User: The target is the E3 ubiquitin-protein ligase RNF181 from Hydroidolina.

Target sequence: MSTQSNNVESWDSLEIARIFLATFQMSEELESSLQGKIKNPPASKQFLANLSTVCRKSESCPICLKVFEEKSLVKELPKCKHSFHATCILPWLYKTNTCPMCRYEYPTDDFEYEEKRRLKEKESQREEMLEELHNSMFS

Starting minibinder: SEREEAARLAKEDKEAMEKIMEEAKKSPDGKFSKSDIKRYRKHSRRILKLFRKGLLSKKQQLEFASINIRYIMLLLN

Backbone model:
Amino acid sequence: MSTQSNNVESWDSLEIARIFLATFQMSEELESSLQGKIKNPPASKQFLANLSTVCRKSESCPICLKVFEEKSLVKELPKCKHSFHATCILPWLYKTNTCPMCRYEYPTDDFEYEEKRRLKEKESQREEMLEELHNSMFS
Amino acid sequence: SEREEAARLAKEDKEAMEKIMEEAKKSPDGKFSKSDIKRYRKHSRRILKLFRKGLLSKKQQLEFASINIRYIMLLLN
């Protein structure tokens, strides 16, 4: 009697855990965005307009957990390659510029946000370089 | 046992999270208040702690994923 979500029932335990965790990350990020605590802006208009449409079969949308049907309009995010129904991911991206599954950040139209993100990336690269130097000194 | 206590706590959290969503649907604008979000988050974080301790079954993980999806869709509304 539970045939409504057949592909979800076939998932192994690792995949189930990944989806479970993704839903918590999705909810936490959206809450923070709506409350103004995290300043992730919407994805840029150009990114949204150019978002790739793909064909998927036998896979499930991580947002609604329903199987991609042959007629489904499915969008694929270009860097992380995660796929979602257009009806699920577009409302999400209109609120926040992140992949719900992995939190990869996509382009925005917010100049100040993009400058802050670039600065954070430079700082992370500096920290990685210092860690690599440290590891090579003690290897 | 620790697993029996986790099952009891998970049931309480599930019922509370679902009740919060039903109350929000019945509100005049159909939206969550700040207080509703805080209450939901408390229950949701306890579930995450139980998961990290290995105390949620695969069935429970799917149940809470489904609950969170419904919550997310309501937040996007």

Model: All structures and changes in binding here are predicted, not measured.

User: Is the binder's Leu48Arg mutant expected to keep, gain or lose binding?

Model: It likely keeps it, so the starting design remains the template. In helix 2, arginine retains leucine's contact with target Phe24, reaches Phe20 and forms a salt bridge with Glu28. Binder Asn68 loses its hydrogen bond to target Thr23, which may offset that.

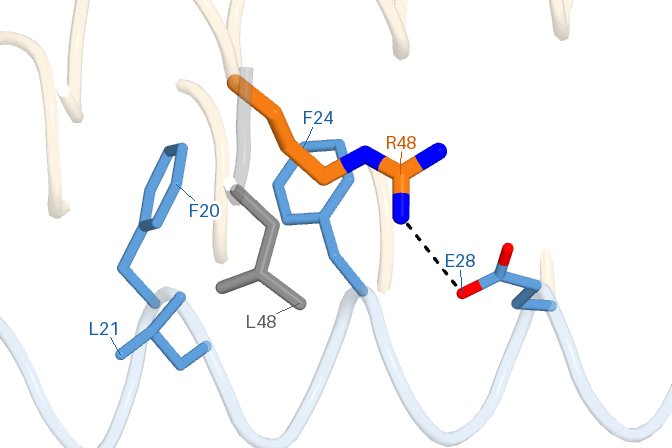
Leu48Arg beside target Phe20, Phe24 and Glu28, with the old side chain gray, the new one orange and target residues blue. Dashes in these pictures mark polar contacts in a single prediction; the text counts only contacts that most of the models share.

User: How does Phe51His+Ile72Asn rank against the template?

Model: Above it in predicted binding, and it becomes the template. His51 keeps phenylalanine's contacts with target Ala17, Phe20 and Leu21. In helix 3, Ile72 lay against target Met26 and Ser27; asparagine also reaches Leu30 and Trp92, and hydrogen-bonds to Ser27 and the Thr23 backbone. Those bonds plausibly help, though neither swap is tested alone.

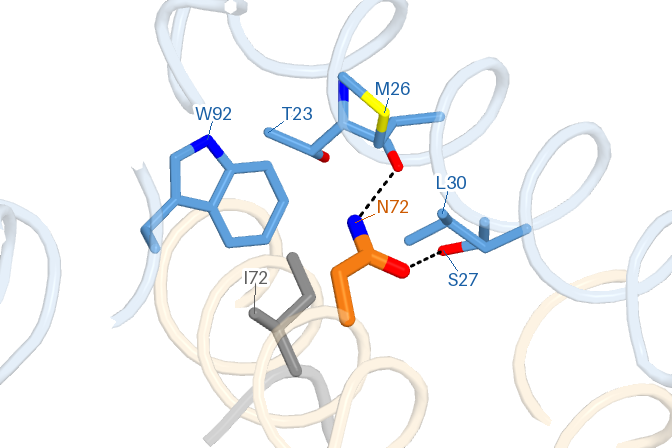
Ile72Asn among target Thr23, Met26, Ser27, Leu30 and Trp92.

User: Does Lys14Met+Ser44Arg+Gln61Ser+Asn68Ser tighten or loosen the modelled complex?

Model: It tightens it, and all four swaps carry forward. Arg44 keeps serine's contact with target Phe24 and adds a salt bridge to Glu31. The smaller Ser61 only grazes target Ile16 and Phe20, while Ser68 still touches Thr23 but gives up asparagine's hydrogen bond there. Position 14, in helix 1, makes no lasting contact. The credit cannot be divided here.

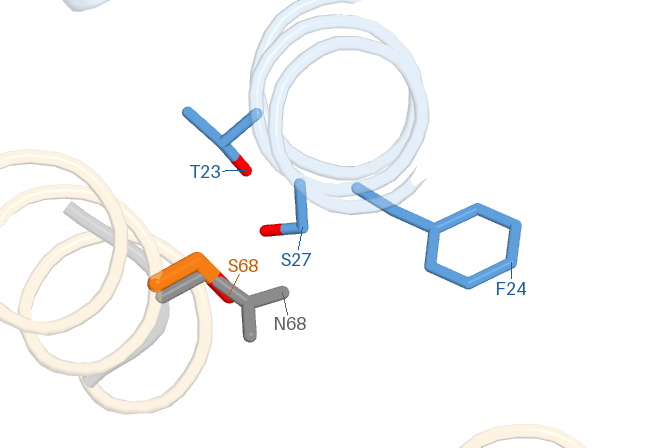
Asn68Ser near target Thr23, Phe24 and Ser27.

User: What does Leu76Phe do to binding?

Model: It weakens predicted binding. At the end of helix 3, both side chains touch target Leu30, Trp92, Lys95 and Thr96, so the contacts leave the loss unexplained. A rigid ring may fit less comfortably than leucine.

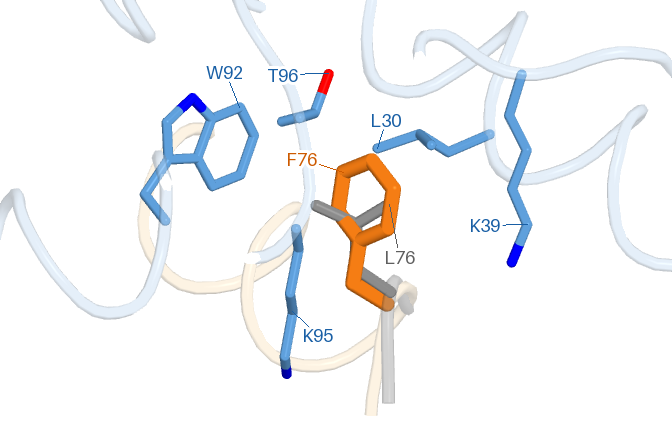
Leu76Phe beside target Leu30, Trp92, Lys95 and Thr96.

User: Should Ile37Arg+Phe64Leu+Ala65Gln+Ser68Asn keep, gain or lose binding?

Model: It likely loses binding. Arg37 gives up isoleucine's contact with target Glu31, while Leu64 keeps Phe20 and adds Phe24. Gln65 hydrogen-bonds to the target's Ile19 backbone, which alanine only brushed, and Asn68 bonds to Ser27 and the Thr23 backbone. Burying polar groups may cost more than these bonds repay.

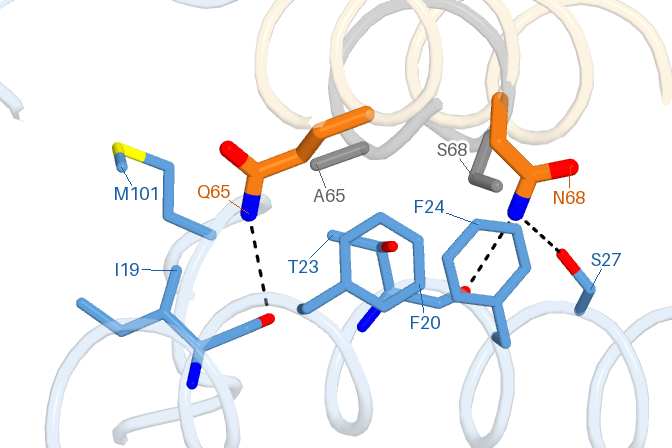
Ser68Asn and Ala65Gln near target Ile19, Thr23, Phe24 and Ser27.

User: Where does Asn72Arg+Leu76Phe rank?

Model: Far below the template, with no reliable binding arrangement predicted. Leu76Phe alone does less harm, which suggests that arginine adds to the damage. It is probably too long for asparagine's niche among target Thr23, Met26, Ser27 and Trp92.

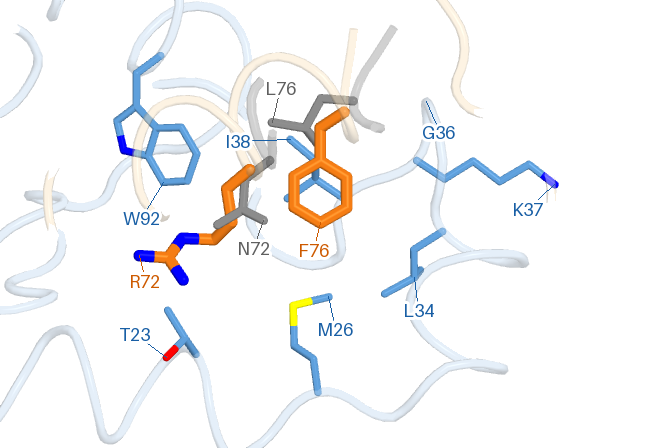
Asn72Arg and Leu76Phe with target Thr23, Met26, Leu34 and Trp92.

User: Is the modelled complex tighter or looser with Ser68Asn+Met73Ala?

Model: Much looser. Met73 rests against target Pro91 and Trp92, whereas alanine reaches only Trp92. Asn68 merely skims target Thr23, which serine contacted. Losing hydrophobic cover over the proline may matter, but either swap could contribute.

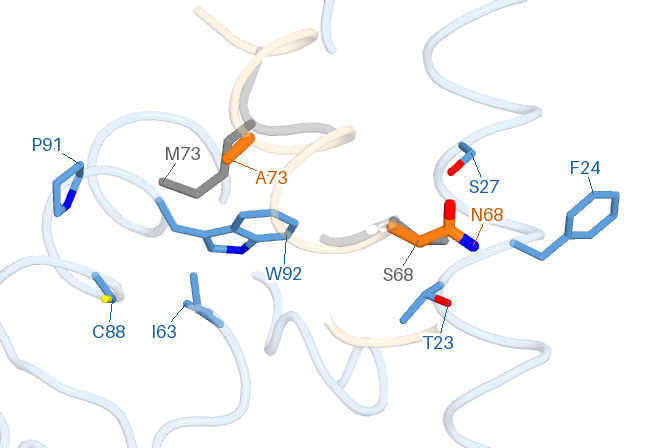
Met73Ala and Ser68Asn with target Thr23, Pro91 and Trp92.

User: How does Tyr71Leu+Met73Gln affect binding?

Model: It greatly weakens predicted binding. Tyr71 lies across target Ser27 and Glu31 and hydrogen-bonds to the glutamate; leucine, lacking the hydroxyl, hardly reaches either. Polar Gln73 leaves target Pro91 and Trp92 and only brushes Cys64. Both losses could count.

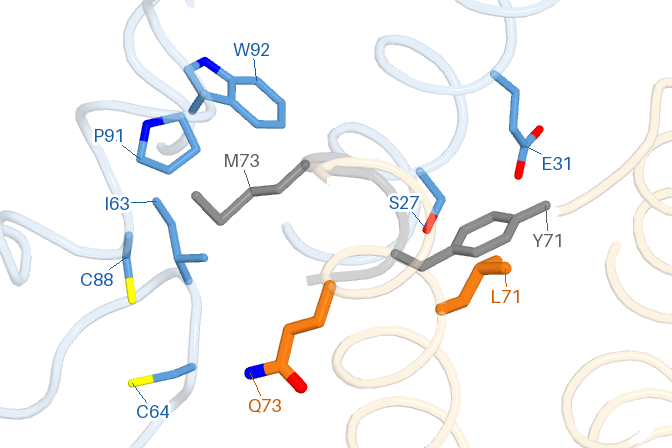
Tyr71Leu and Met73Gln with target Ser27, Glu31, Cys64, Pro91 and Trp92.

User: Is Leu48Met+Asn72Ile expected to keep, gain or lose binding?

Model: It likely loses a great deal. Met48 preserves leucine's contacts with target Phe20 and Phe24. Ile72 occupies asparagine's site, but its side chain cannot hydrogen-bond to target Thr23 or Ser27. That makes position 72 the likelier cause, though it is not isolated.

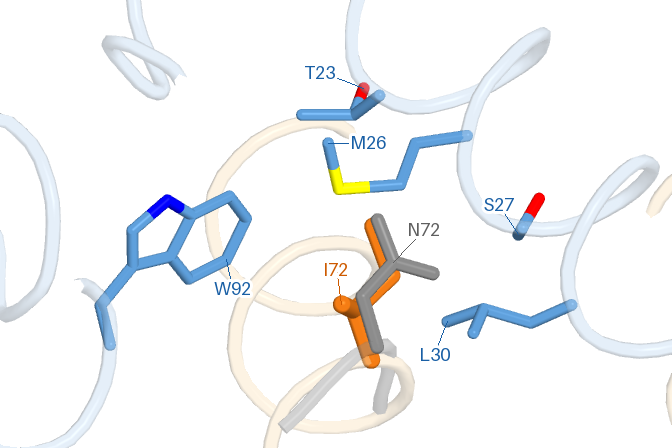
Asn72Ile among target Thr23, Met26, Ser27, Leu30 and Trp92.

User: How should Leu62Met+Tyr71Asn be ranked?

Model: Below the template in predicted binding. Met62 keeps leucine's contacts with target Val8, Trp11 and Ile16 and adds Ile19. Asn71 scarcely meets target Ser27 or Glu31 and loses tyrosine's hydrogen bond, suggesting that polarity without reach is insufficient here.

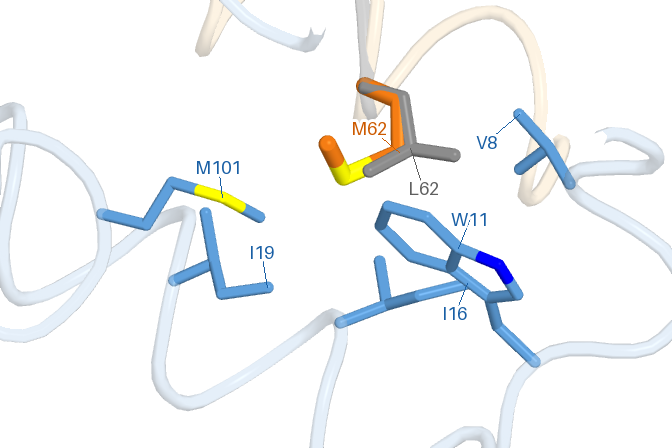
Leu62Met beside target Val8, Trp11, Ile16 and Ile19.

User: Does His51Asn+Arg70Val+Tyr71Asp+Asn72Tyr tighten or loosen the modelled complex?

Model: It loosens it severely, leaving the binder's placement uncertain. In the template, His51 touches target Phe20 and Arg70 bonds to the Ile63 backbone, which valine's side chain cannot do. Asp71 would bring negative charge toward target Glu31, and Tyr72 could crowd asparagine's niche. No single swap can be blamed.

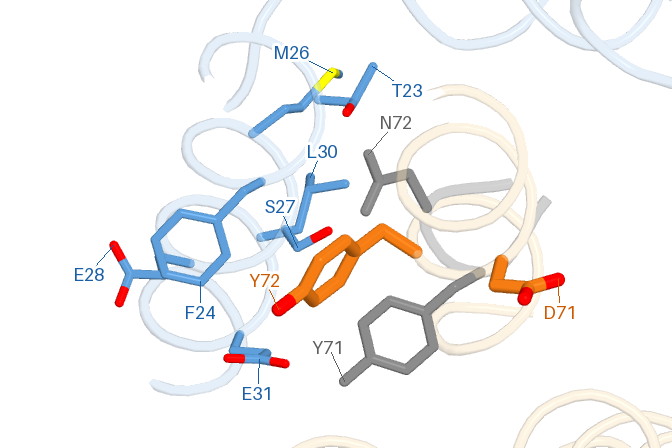
Asn72Tyr and Tyr71Asp laid onto the template's pose, near target Thr23, Ser27, Leu30 and Glu31.

User: What does Ala65Val do to binding?

Model: It strengthens predicted binding and becomes the template. Alanine, in helix 3, only grazes target Ile19 and Thr23, while valine settles against Ile19 and Phe20. It seems to fill a small hydrophobic gap, outweighing the contacts that binder Ser68 and Ile69 lose with target Thr23.

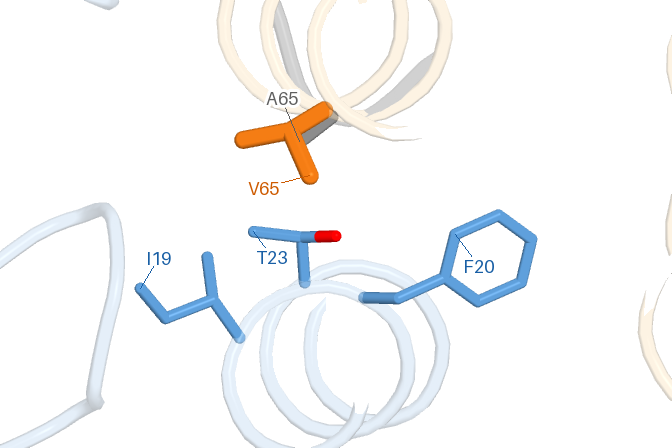
Ala65Val beside target Ile19, Phe20 and Thr23.

User: Should Glu63Lys keep, gain or lose binding?

Model: It likely keeps it, leaving the template unchanged. Both side chains touch Leu65 in a target loop, presumably through their carbon stems, so the charge seems unimportant.

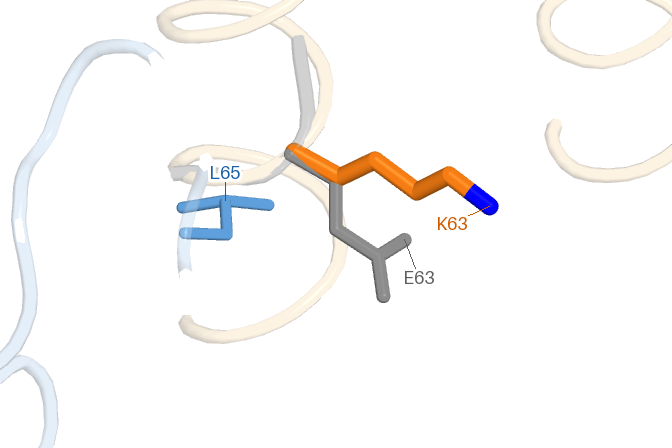
Glu63Lys next to target Leu65.

User: Where does Met21Ile+Asp36Gln rank?

Model: About level in predicted binding, so the template stays. Neither position, in helices 1 and 2 respectively, has lasting contact with the target before or after.

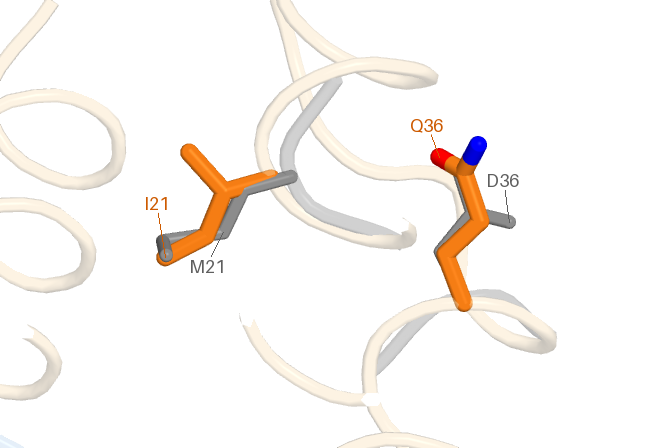
Met21Ile and Asp36Gln, with no target residue close enough to draw.

User: Does Ile37Lys tighten or loosen the modelled complex?

Model: Neither, and it is not carried forward. Lysine drops isoleucine's contact with target Glu31, and binder Arg41 loses its salt bridge to that glutamate. Both interactions appear dispensable in this template.

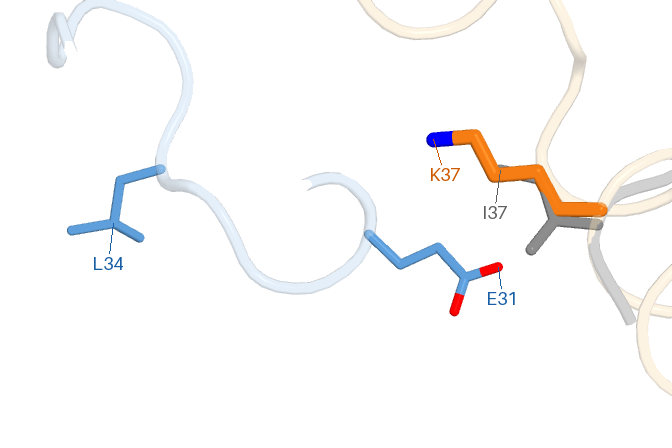
Ile37Lys near target Glu31 and Leu34.

User: What does Ser68Asn do by itself?

Model: It weakens predicted binding. Serine only brushes target Thr23 and Ser27, while asparagine hydrogen-bonds to both, so the contacts do not explain the loss. It might compete with binder Asn72 for those partners. The result fits the earlier combinations containing this swap and suggests that a small residue suits this position.

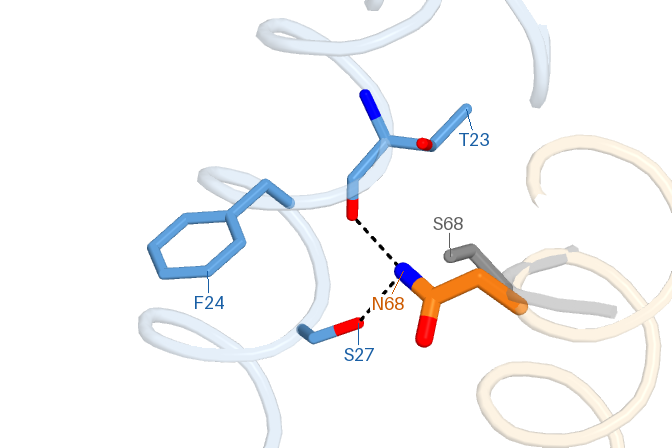
Ser68Asn near target Thr23, Phe24 and Ser27.

User: Is Ile37Lys+Ser61Trp+Leu75Tyr+Asn77Gln expected to keep, gain or lose binding?

Model: It likely loses heavily, and no dependable complex emerges. Ile37Lys is neutral alone, which points toward the others. Tryptophan and tyrosine may crowd the spots where Ser61 meets target Phe20 and Leu75 meets Leu30, while the longer Gln77 could disturb Asn77's hydrogen bond to target Lys95.

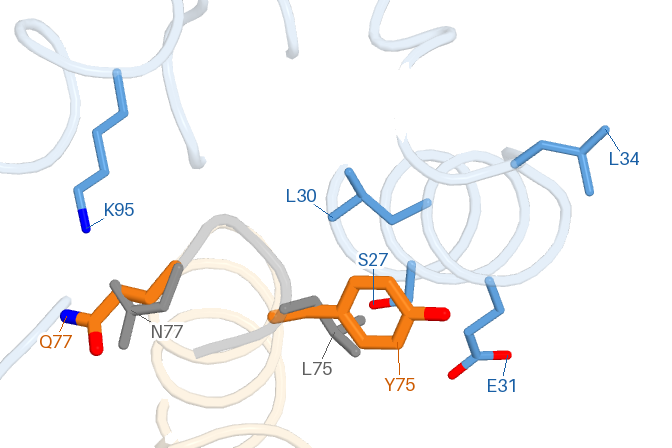
Leu75Tyr and Asn77Gln near target Leu30, Leu34 and Lys95.

User: How does Ser61Phe+Ser66Ala rank?

Model: Far below the template in predicted binding. Phe61 reaches beyond serine's partner, target Phe20, to Trp11, Ile16 and Ile19, but binder Leu56 loses its contact with Phe20. Ala66 still touches target Leu65 but lacks serine's hydrogen bond to the Ile63 backbone. Crowding, the missing bond or both could be responsible.

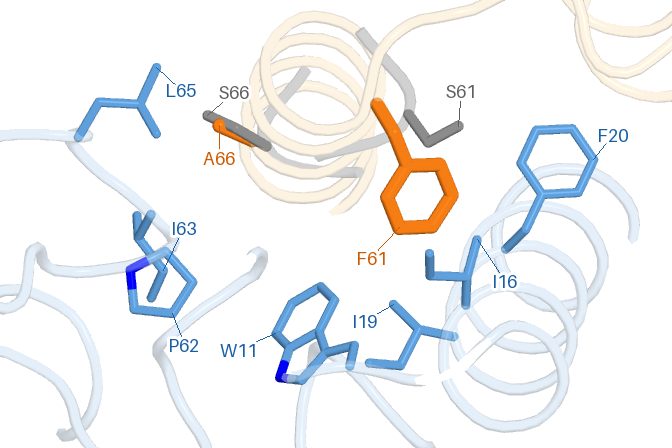
Ser66Ala and Ser61Phe with target Trp11, Ile16, Phe20, Ile63 and Leu65.

User: Which design is best overall?

Model: The template carrying Lys14Met+Ser44Arg+Phe51His+Gln61Ser+Ala65Val+Asn68Ser+Ile72Asn. Its predicted binding is far better than the starting design's, and its interface is modelled with confidence.

Final sequence: SEREEAARLAKEDMEAMEKIMEEAKKSPDGKFSKSDIKRYRKHRRRILKLHRKGLLSKKQSLEFVSISIRYNMLLLN

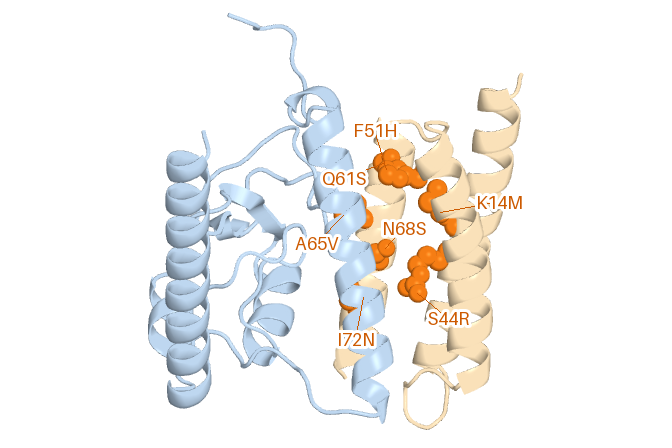
The whole final complex, with the target pale blue, the binder pale orange and side chains that differ from the start as orange spheres.

User: What does this target want from a binder?

Model: The predictions favor hydrophobic cover from helices 2 and 3, interspersed with well-placed polar groups. Binder Leu48, Phe64 and a compact Val65 cover the target's Ile19, Phe20 and Phe24 patch, while Met73, Leu75 and Leu76 meet its Leu30 and Trp92. Val65 and Leu76 have direct support from single swaps.

Among polar contacts, the favored design has Asn72 bonded to target Thr23 and Ser27, Tyr71 and Arg44 reaching target Glu31, and Ser66 and Arg70 bonded to the target's Ile63 backbone. The evidence for these comes from combined swaps and is less certain.

The predictions favor keeping binder positions 61 and 68 small, and avoiding aromatics at 61 and 76, shorter residues at 71 and 73, and bulky or nonpolar replacements at 72. Positions 21, 36, 37 and 63 tolerate the neutral swaps tried. Extra contacts or hydrogen bonds alone do not ensure better predicted binding.